Editing a nanobody against an Asgard PRC-barrel protein

The target is a PRC-barrel domain-containing protein from the Asgard group, or possibly one domain of it: MSSNITPEMIIDKIVVDINDEKVGIISDVIEEKYKKISMHFIEVALDKKMPWGFKDKVKIRTTDSELLDNGHIKVKYTKKQLKIMATEQKVQKHPPHN

The starting binder is a 126-residue nanobody: QVQLQESGGGLVMTGGSLRLSCAVSGRILSSLLMAWFRQAPGKEREFVSGMRWNTGSTYSADSVKDRFTISRDKTKNTVYLQMNSLKPEDTAVYYCAASADWLITDLSNPDNYDYWGQGTQVTVSS

The predicted pose of the binder on its target:
């Protein structure tokens, strides 16, 4: 078990998109359990355009990402896809009232 | 997306050695988790040894850690299991397995692996 990768080891690590362009950093690691099966996700805080704004966050399955040899995390999405995903996940968390 | 094919099994005498190979193809990510499992007749699939593709970090079950060594060759996209000092109780079908979930902590749970080879038979005779 000493070879395991812990959340502490990857928080604040650089995230790159499918084109190897920096898009943000790891802000959290999320585990979702169902019976004996665990699924892992990374939460990426996307780089913001304005210094006073909040960073958009996007949850990505670890299976849609790769820990690179240089310690960066690469995701299989473009910057545009990541922005769309972040928006969609925000709506799911805070759905409009009827 | 990841395909695995085992080879190198066979019949060997007690005290002998074998090297199993697992050819890895398809979407080979640097952070793949790789493992060998084995299953003897009438028993559950049992963790043998595992490794991280990118770092080469390894972990082996206590029952084999002094006798079996997992390794890989990145240029051949192949994972190996070197089995030494073989015993009759090592007789089993050996399976290569992989997961793209690089945050898995329980390496011994076969349910955490998404990709499996078809297996190779190892028979250790007295």
């Amino acid at each position: 078990m000493s070879s395991n990768i812990t959340p502490e080891m990857i928080i604040d690590k650089i995230v790159v998109d499918i084109n190897d362009e920096k898009v943000g950093i790891i802000s959290d690691v999320i585990e979702e359990k169902y019976k004996k099966i665990s699924m892992h996700f990374i939460e990426v805080a996307l780089d913001k355009k304005m210094p006073w704004g909040f960073k958009d966050k996007v949850k990505i399955r670890t299976t849609d990402s790769e820990l690179l040899d240089n310690g960066h995390i690469k995701v299989k999405y473009t910057k545009k896809q990541l922005k769309i995903m972040a928006t969609e996940q925000k709506v799911q968390k805070h759905p409009p009232h009827n | 997306q990841v395909q695995l094919q085992e080879s190198g099994g066979g019949l060997v005498m007690t005290g002998g050695s074998l090297r199993l190979s697992c050819a890895v193809s398809g979407r080979i990510l640097s952070s793949l988790l790789m493992a060998w499992f084995r299953q003897a007749p009438g028993k559950e699939r049992e963790f043998v040894s595992g490794m991280r593709w990118n770092t080469g970090s390894t972990y082996s079950a206590d029952s084999v850690k002094d006798r079996f060594t997992i390794s890989r060759d990145k240029t051949k996209n192949t994972v190996y299991l070197q089995m030494n000092s073989l015993k009759p109780e090592d007789t089993a079908v050996y399976y290569c397995a992989a997961s793209a979930d690089w945050l898995i902590t329980d390496l011994s749970n076969p349910d955490n692996y998404d990709y499996w080879g078809q297996g190779t038979q190892v028979t250790v005779s007295s």

Numbering is sequential along each chain, with no antibody scheme. At the start, the binder's CDR3 sets W102 and L103 against a largely hydrophobic patch that includes target I5, I10 and T62. CDR1 lies along target E66 and L67, while CDR2 meets the target's N-terminal loop.

All structures and binding effects here come from prediction, and none is measured. Each round edits the reference, meaning the best design so far, and is compared with it.

Introduced into the binder, L103F gives a much lower predicted affinity. This CDR3 leucine rests on target I5, I10, H40 and T62. Phenylalanine reaches T6, P7 and V29 but leaves I10 and T62, suggesting that the larger, flat ring cannot settle where leucine does.

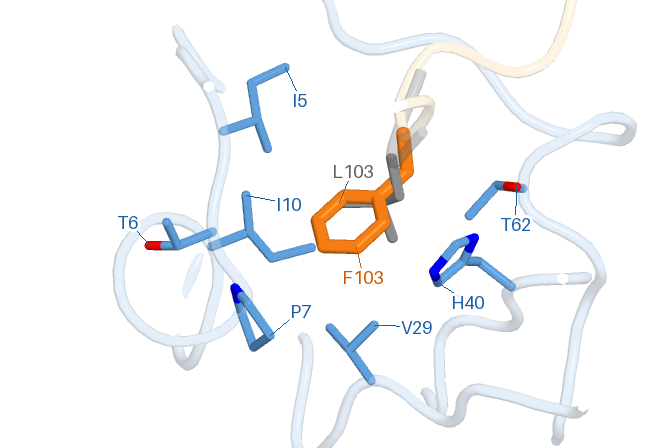
L103F near target I5, I10, H40 and T62, with the old side chain gray, the new one orange and target residues blue. Dashes in these pictures mark polar contacts in a single prediction; only those that persist from model to model count as bonds in the text.

The next edit is S57G, and predicted binding is essentially unchanged. This CDR2 serine only grazes target S3, so glycine, with no lasting contact, gives up little.

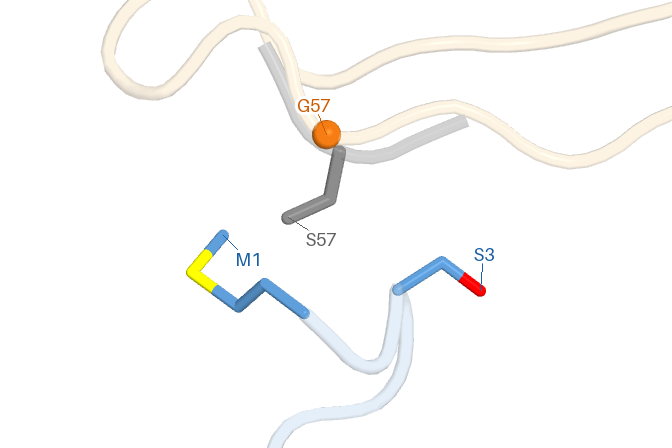
S57G near target M1 and S3.

Modelled affinity following S30D and W102Y is lower. In CDR1, aspartate loses serine's hydrogen bond to the target L67 backbone and brings negative charge near E66 and D69. Tyrosine keeps a hydrogen bond to target S65 but no longer reaches I5, I10 or I42. Either change could be responsible.

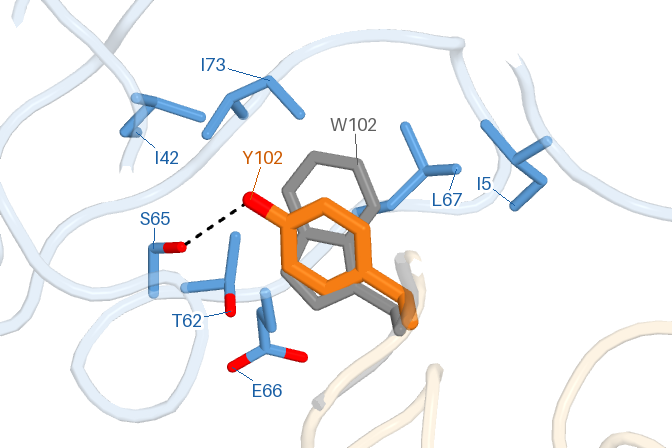
W102Y near target I5, I42, S65 and L67.

T105Q improves predicted affinity and becomes the reference. The CDR3 threonine contacts target N4, whereas glutamine pairs backbone to backbone with S3 and hydrogen bonds to the I5 backbone. Its longer polar side chain may help secure the target's N-terminal loop.

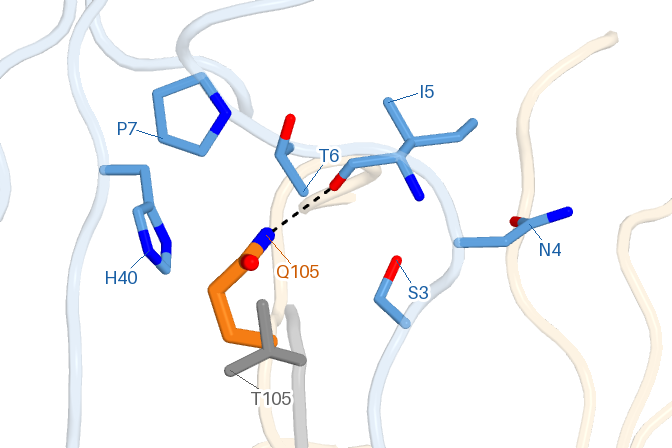
T105Q near target S3, N4 and I5.

With S57W, computed binding stays about level. Tryptophan adds packing against target S3 and N4, and binder R52 gains a hydrogen bond to N4, but binder S108 loses one to target M1. These shifts may cancel, and the reference stands.

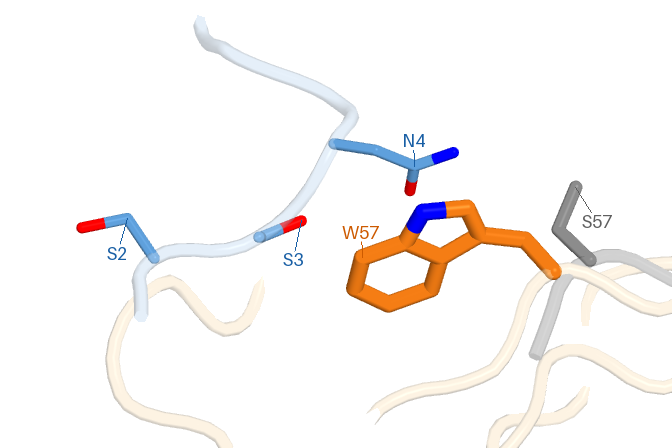
S57W near target S2, S3 and N4.

Predicted affinity following A100E and W102P is far lower, with no reliable binding pose. Glutamate puts a charge where CDR3 alanine touches target T63, while proline removes the large ring that lies against I10, I42 and I73. Their effects cannot be separated here.

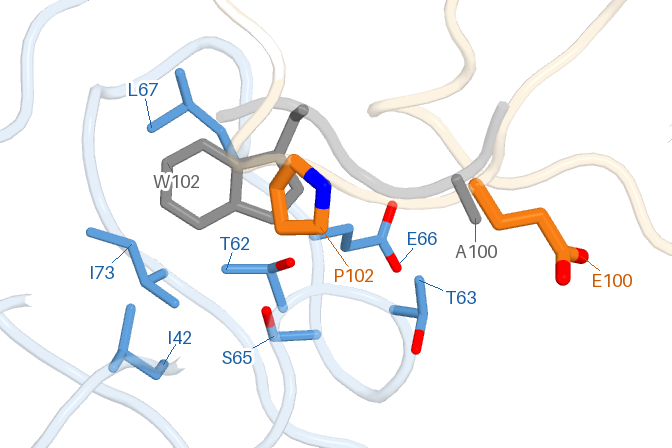
W102P and A100E, laid onto the earlier design's pose, near target I42, T63 and I73.

Together, Q105R and D106M sharply reduce predicted affinity. Arginine keeps the backbone pairing with target S3 but loses the hydrogen bond to I5. Methionine, like the aspartate before it, only brushes the target's N-terminus. The lost bond may contribute, though these small contact changes hardly explain so large a drop.

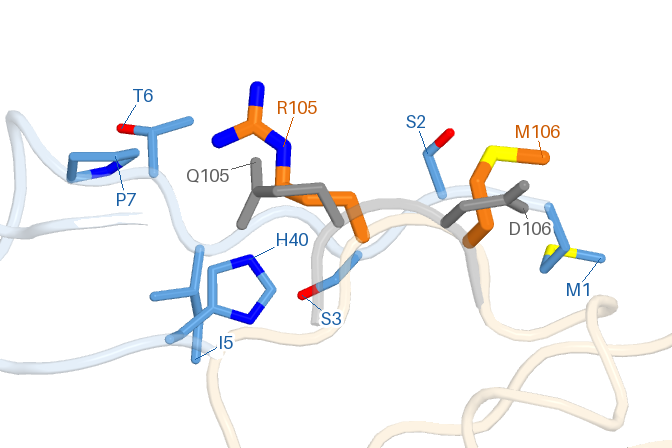
Q105R and D106M near target M1, S3 and I5.

Next come S31L and L107V, and modelled binding is much weaker. In CDR1, leucine loses serine's hydrogen bond to the target L67 backbone and makes only glancing contact. In CDR3, the shorter valine still holds target M1 and S3 but lets go of S2. This round alone cannot divide the blame.

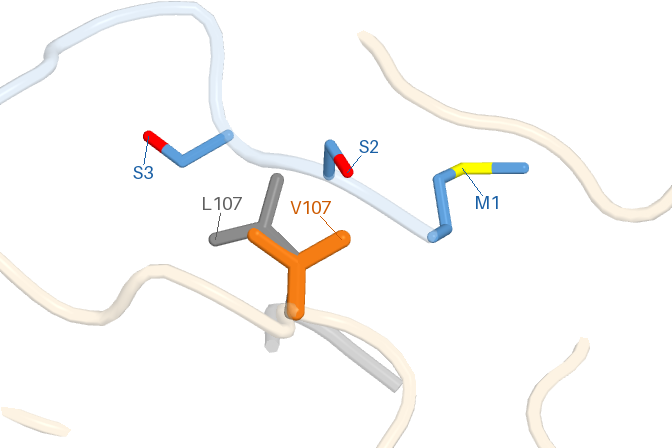
L107V near target M1, S2 and S3.

Predicted affinity following L107T is lower. Leucine packs along target M1 to S3 and pairs with the M1 backbone, while threonine keeps no stable contact. Binder Q105 also loses its pairing with target S3, so leucine's hydrophobic reach seems to help hold this stretch in place.

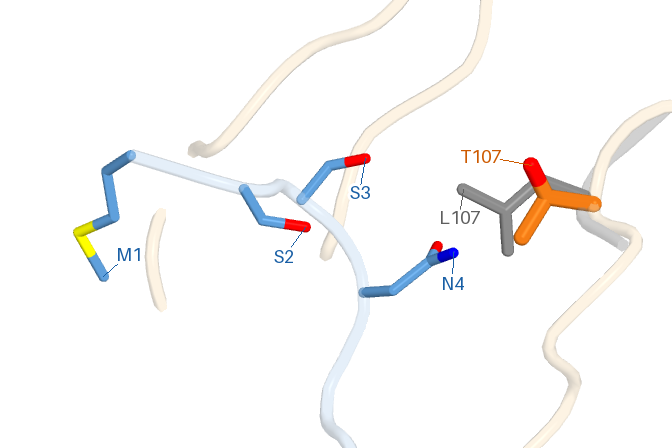
L107T near target M1, S2 and S3.

Introduced together, L29I and S30N leave predicted affinity about the same. Isoleucine packs on target E66 as leucine does. Asparagine keeps the backbone hydrogen bond to E66 but drops serine's side-chain one, which suggests that bond is dispensable.

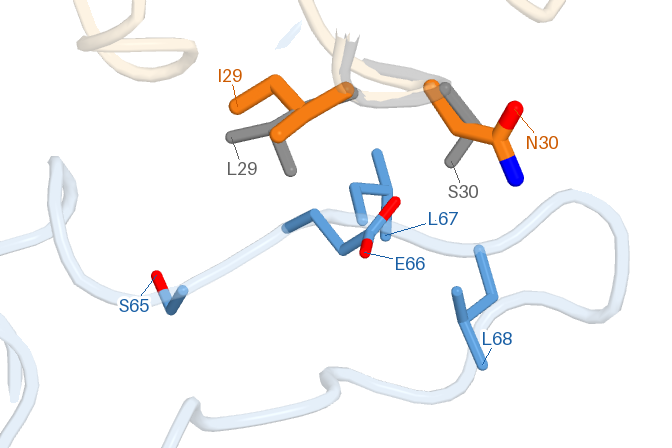
S30N and L29I near target E66 and L67.

The edit is now S31L alone, and predicted binding is greatly weakened, with no dependable pose. Serine fits against target E66 and L67 and bonds to the L67 backbone, which a bulky leucine side chain cannot do. This edit could account for the earlier drop with L107V, leaving valine's own effect unknown.

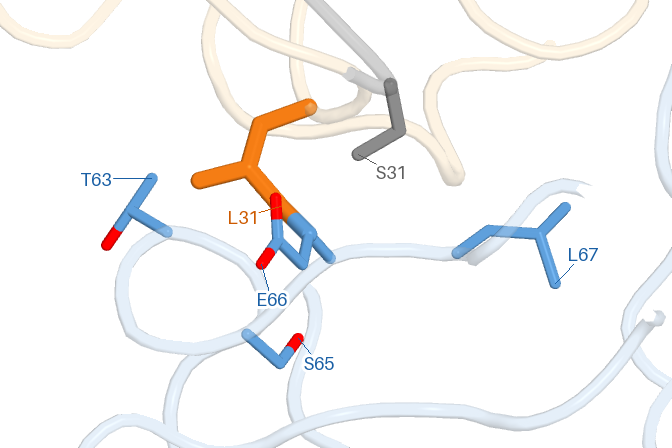
S31L near target E66 and L67.

Computed affinity following W102S is far lower, and the model finds no convincing pose. Tryptophan spans target I10, I42, L67 and I73 and hydrogen bonds to T62 and S65. Serine is much too small to cover that surface, which points to the ring as a central anchor.

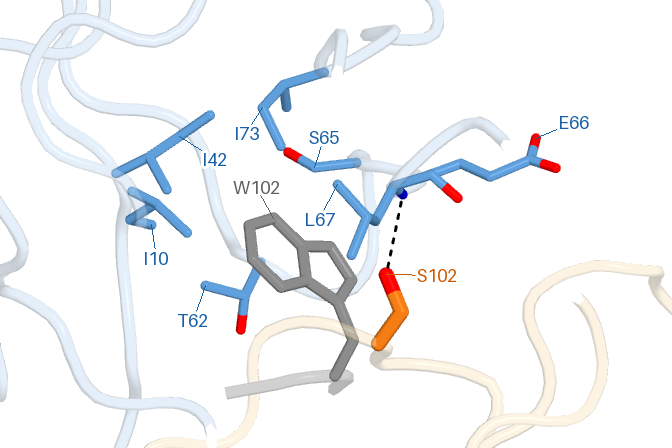
W102S near target I10, I42, L67 and I73.

Combined, S57W and A100L raise predicted affinity, and both enter the reference. Tryptophan again lies on target S3 and N4, while leucine offers T63 more nonpolar surface than alanine. Since S57W alone makes little difference to the same reference, the gain probably comes from A100L or from the pairing.

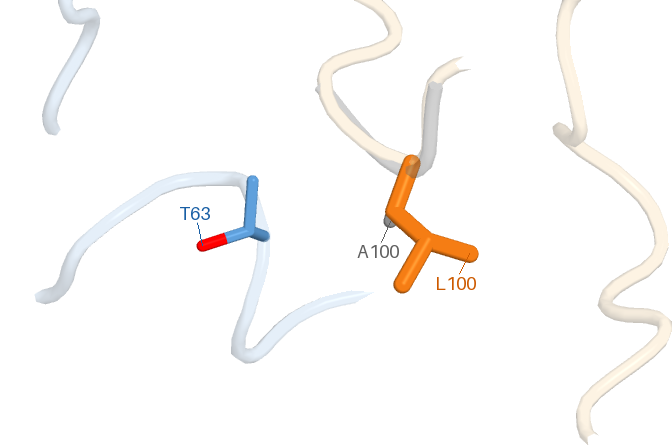
A100L near target T63.

With L100M and L103S, predicted binding is much weaker and the pose becomes uncertain. Methionine is a fairly mild substitution beside target T63, but serine removes the leucine that packs against I10, V29, H40 and T62. That makes L103S the likelier cause, though it is not tested alone.

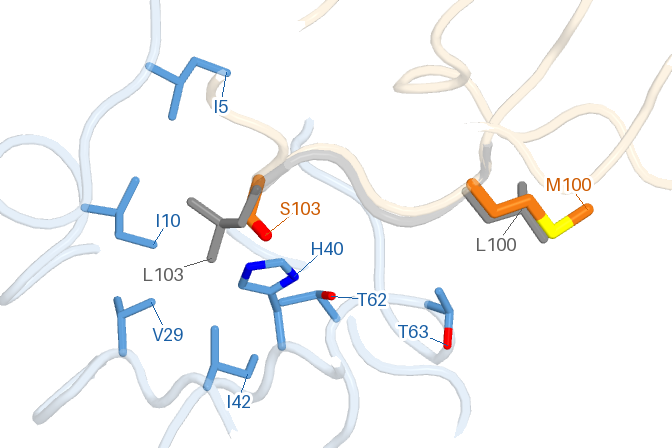
L103S and L100M near target I10, V29, H40 and T63.

Modelled affinity following L29D is higher, and the edit joins the reference. Aspartate keeps this CDR1 position's contact with target E66 and adds a salt bridge to K76. That attraction appears to outweigh the like charge of E66.

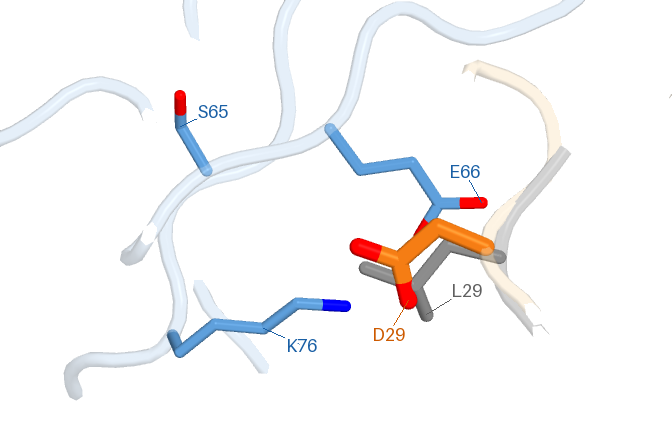
L29D near target E66 and K76.

N54I leaves predicted affinity roughly where it is, so the reference stays. In CDR2, asparagine hydrogen bonds to target D69, whereas isoleucine packs against L67, L68 and D69. A polar contact seems to be traded evenly for nonpolar ones.

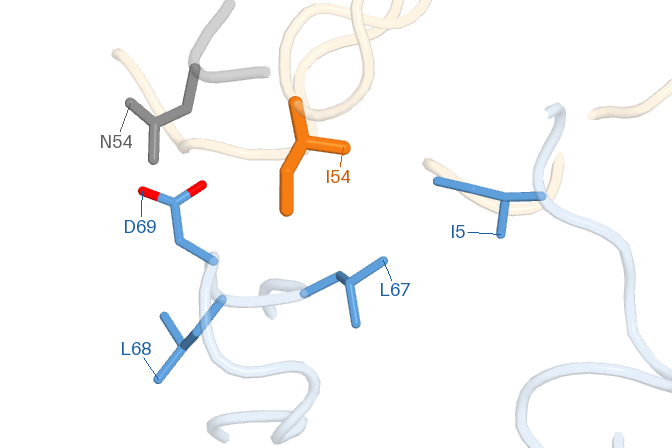
N54I near target L67, L68 and D69.

The edits D29Q and L103W weaken computed binding greatly. Neutral glutamine gives up the salt bridge to target K76. Tryptophan touches more of the target than leucine, including T6 and P7, but loses the backbone hydrogen bond to H40. Both may cost something, and the result echoes that of phenylalanine at binder position 103.

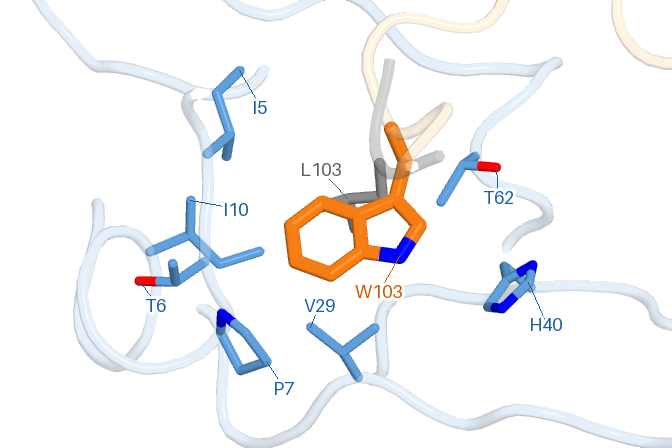
L103W near target T6, P7, I10 and H40.

Predicted affinity following D101L and W102H is far lower, with no trustworthy pose. Leucine cannot make the CDR3 aspartate's hydrogen bonds to target H40 and T62, and histidine is smaller and more polar than the tryptophan it replaces. Either loss could unseat the loop.

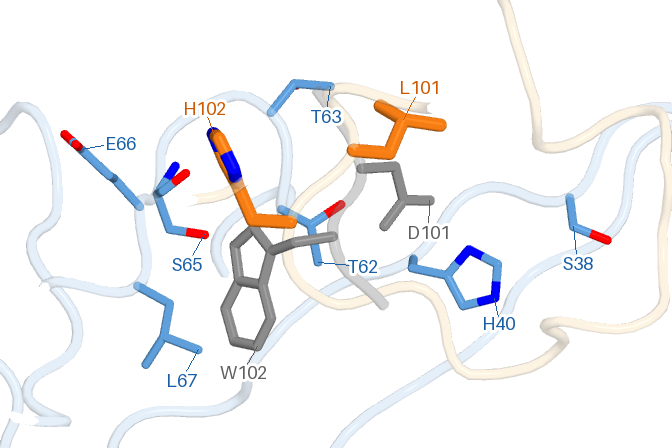
W102H and D101L near target H40, T62, S65 and L67.

The best design carries L29D, S57W, A100L and T105Q. It has a confidently modelled interface and is predicted to bind far better than the start: QVQLQESGGGLVMTGGSLRLSCAVSGRIDSSLLMAWFRQAPGKEREFVSGMRWNTGWTYSADSVKDRFTISRDKTKNTVYLQMNSLKPEDTAVYYCAASLDWLIQDLSNPDNYDYWGQGTQVTVSS

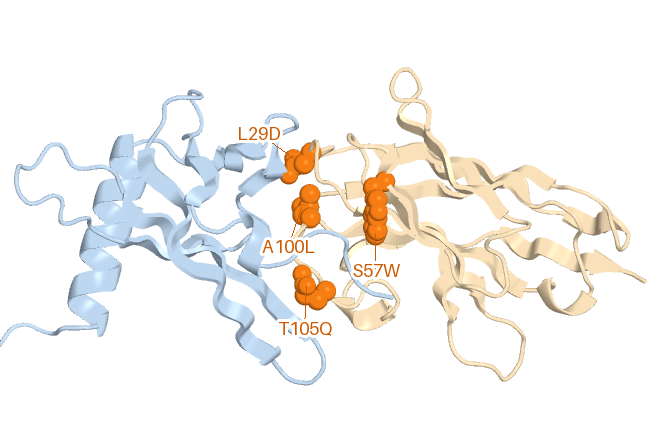
The final complex, with the target pale blue, the binder pale orange and side chains that differ from the start as orange spheres.

For this target, the predictions favor a CDR3 built around tryptophan at 102 and leucine at 103, covering the patch around target I10. Every design that replaces either fares worse, and the single edits argue against shrinking 102 or putting a ring at 103. Beside them, binder D101 hydrogen bonds to target H40 and T62, and leucine at 100 appears to suit T63, though neither position is tested alone.

Along the target's N-terminal loop, the models prefer glutamine at binder 105 for its backbone-directed hydrogen bonding, and hydrophobic leucine over threonine at 107. In CDR1, they favor a small hydrogen-bonding serine at 31, where leucine should be avoided, and aspartate at 29, within reach of target K76. Negative charge at binder 30, near target E66 and D69, is suspect. Binder positions 54 and 57 tolerate quite different side chains, and extra contact there does not by itself improve predicted binding.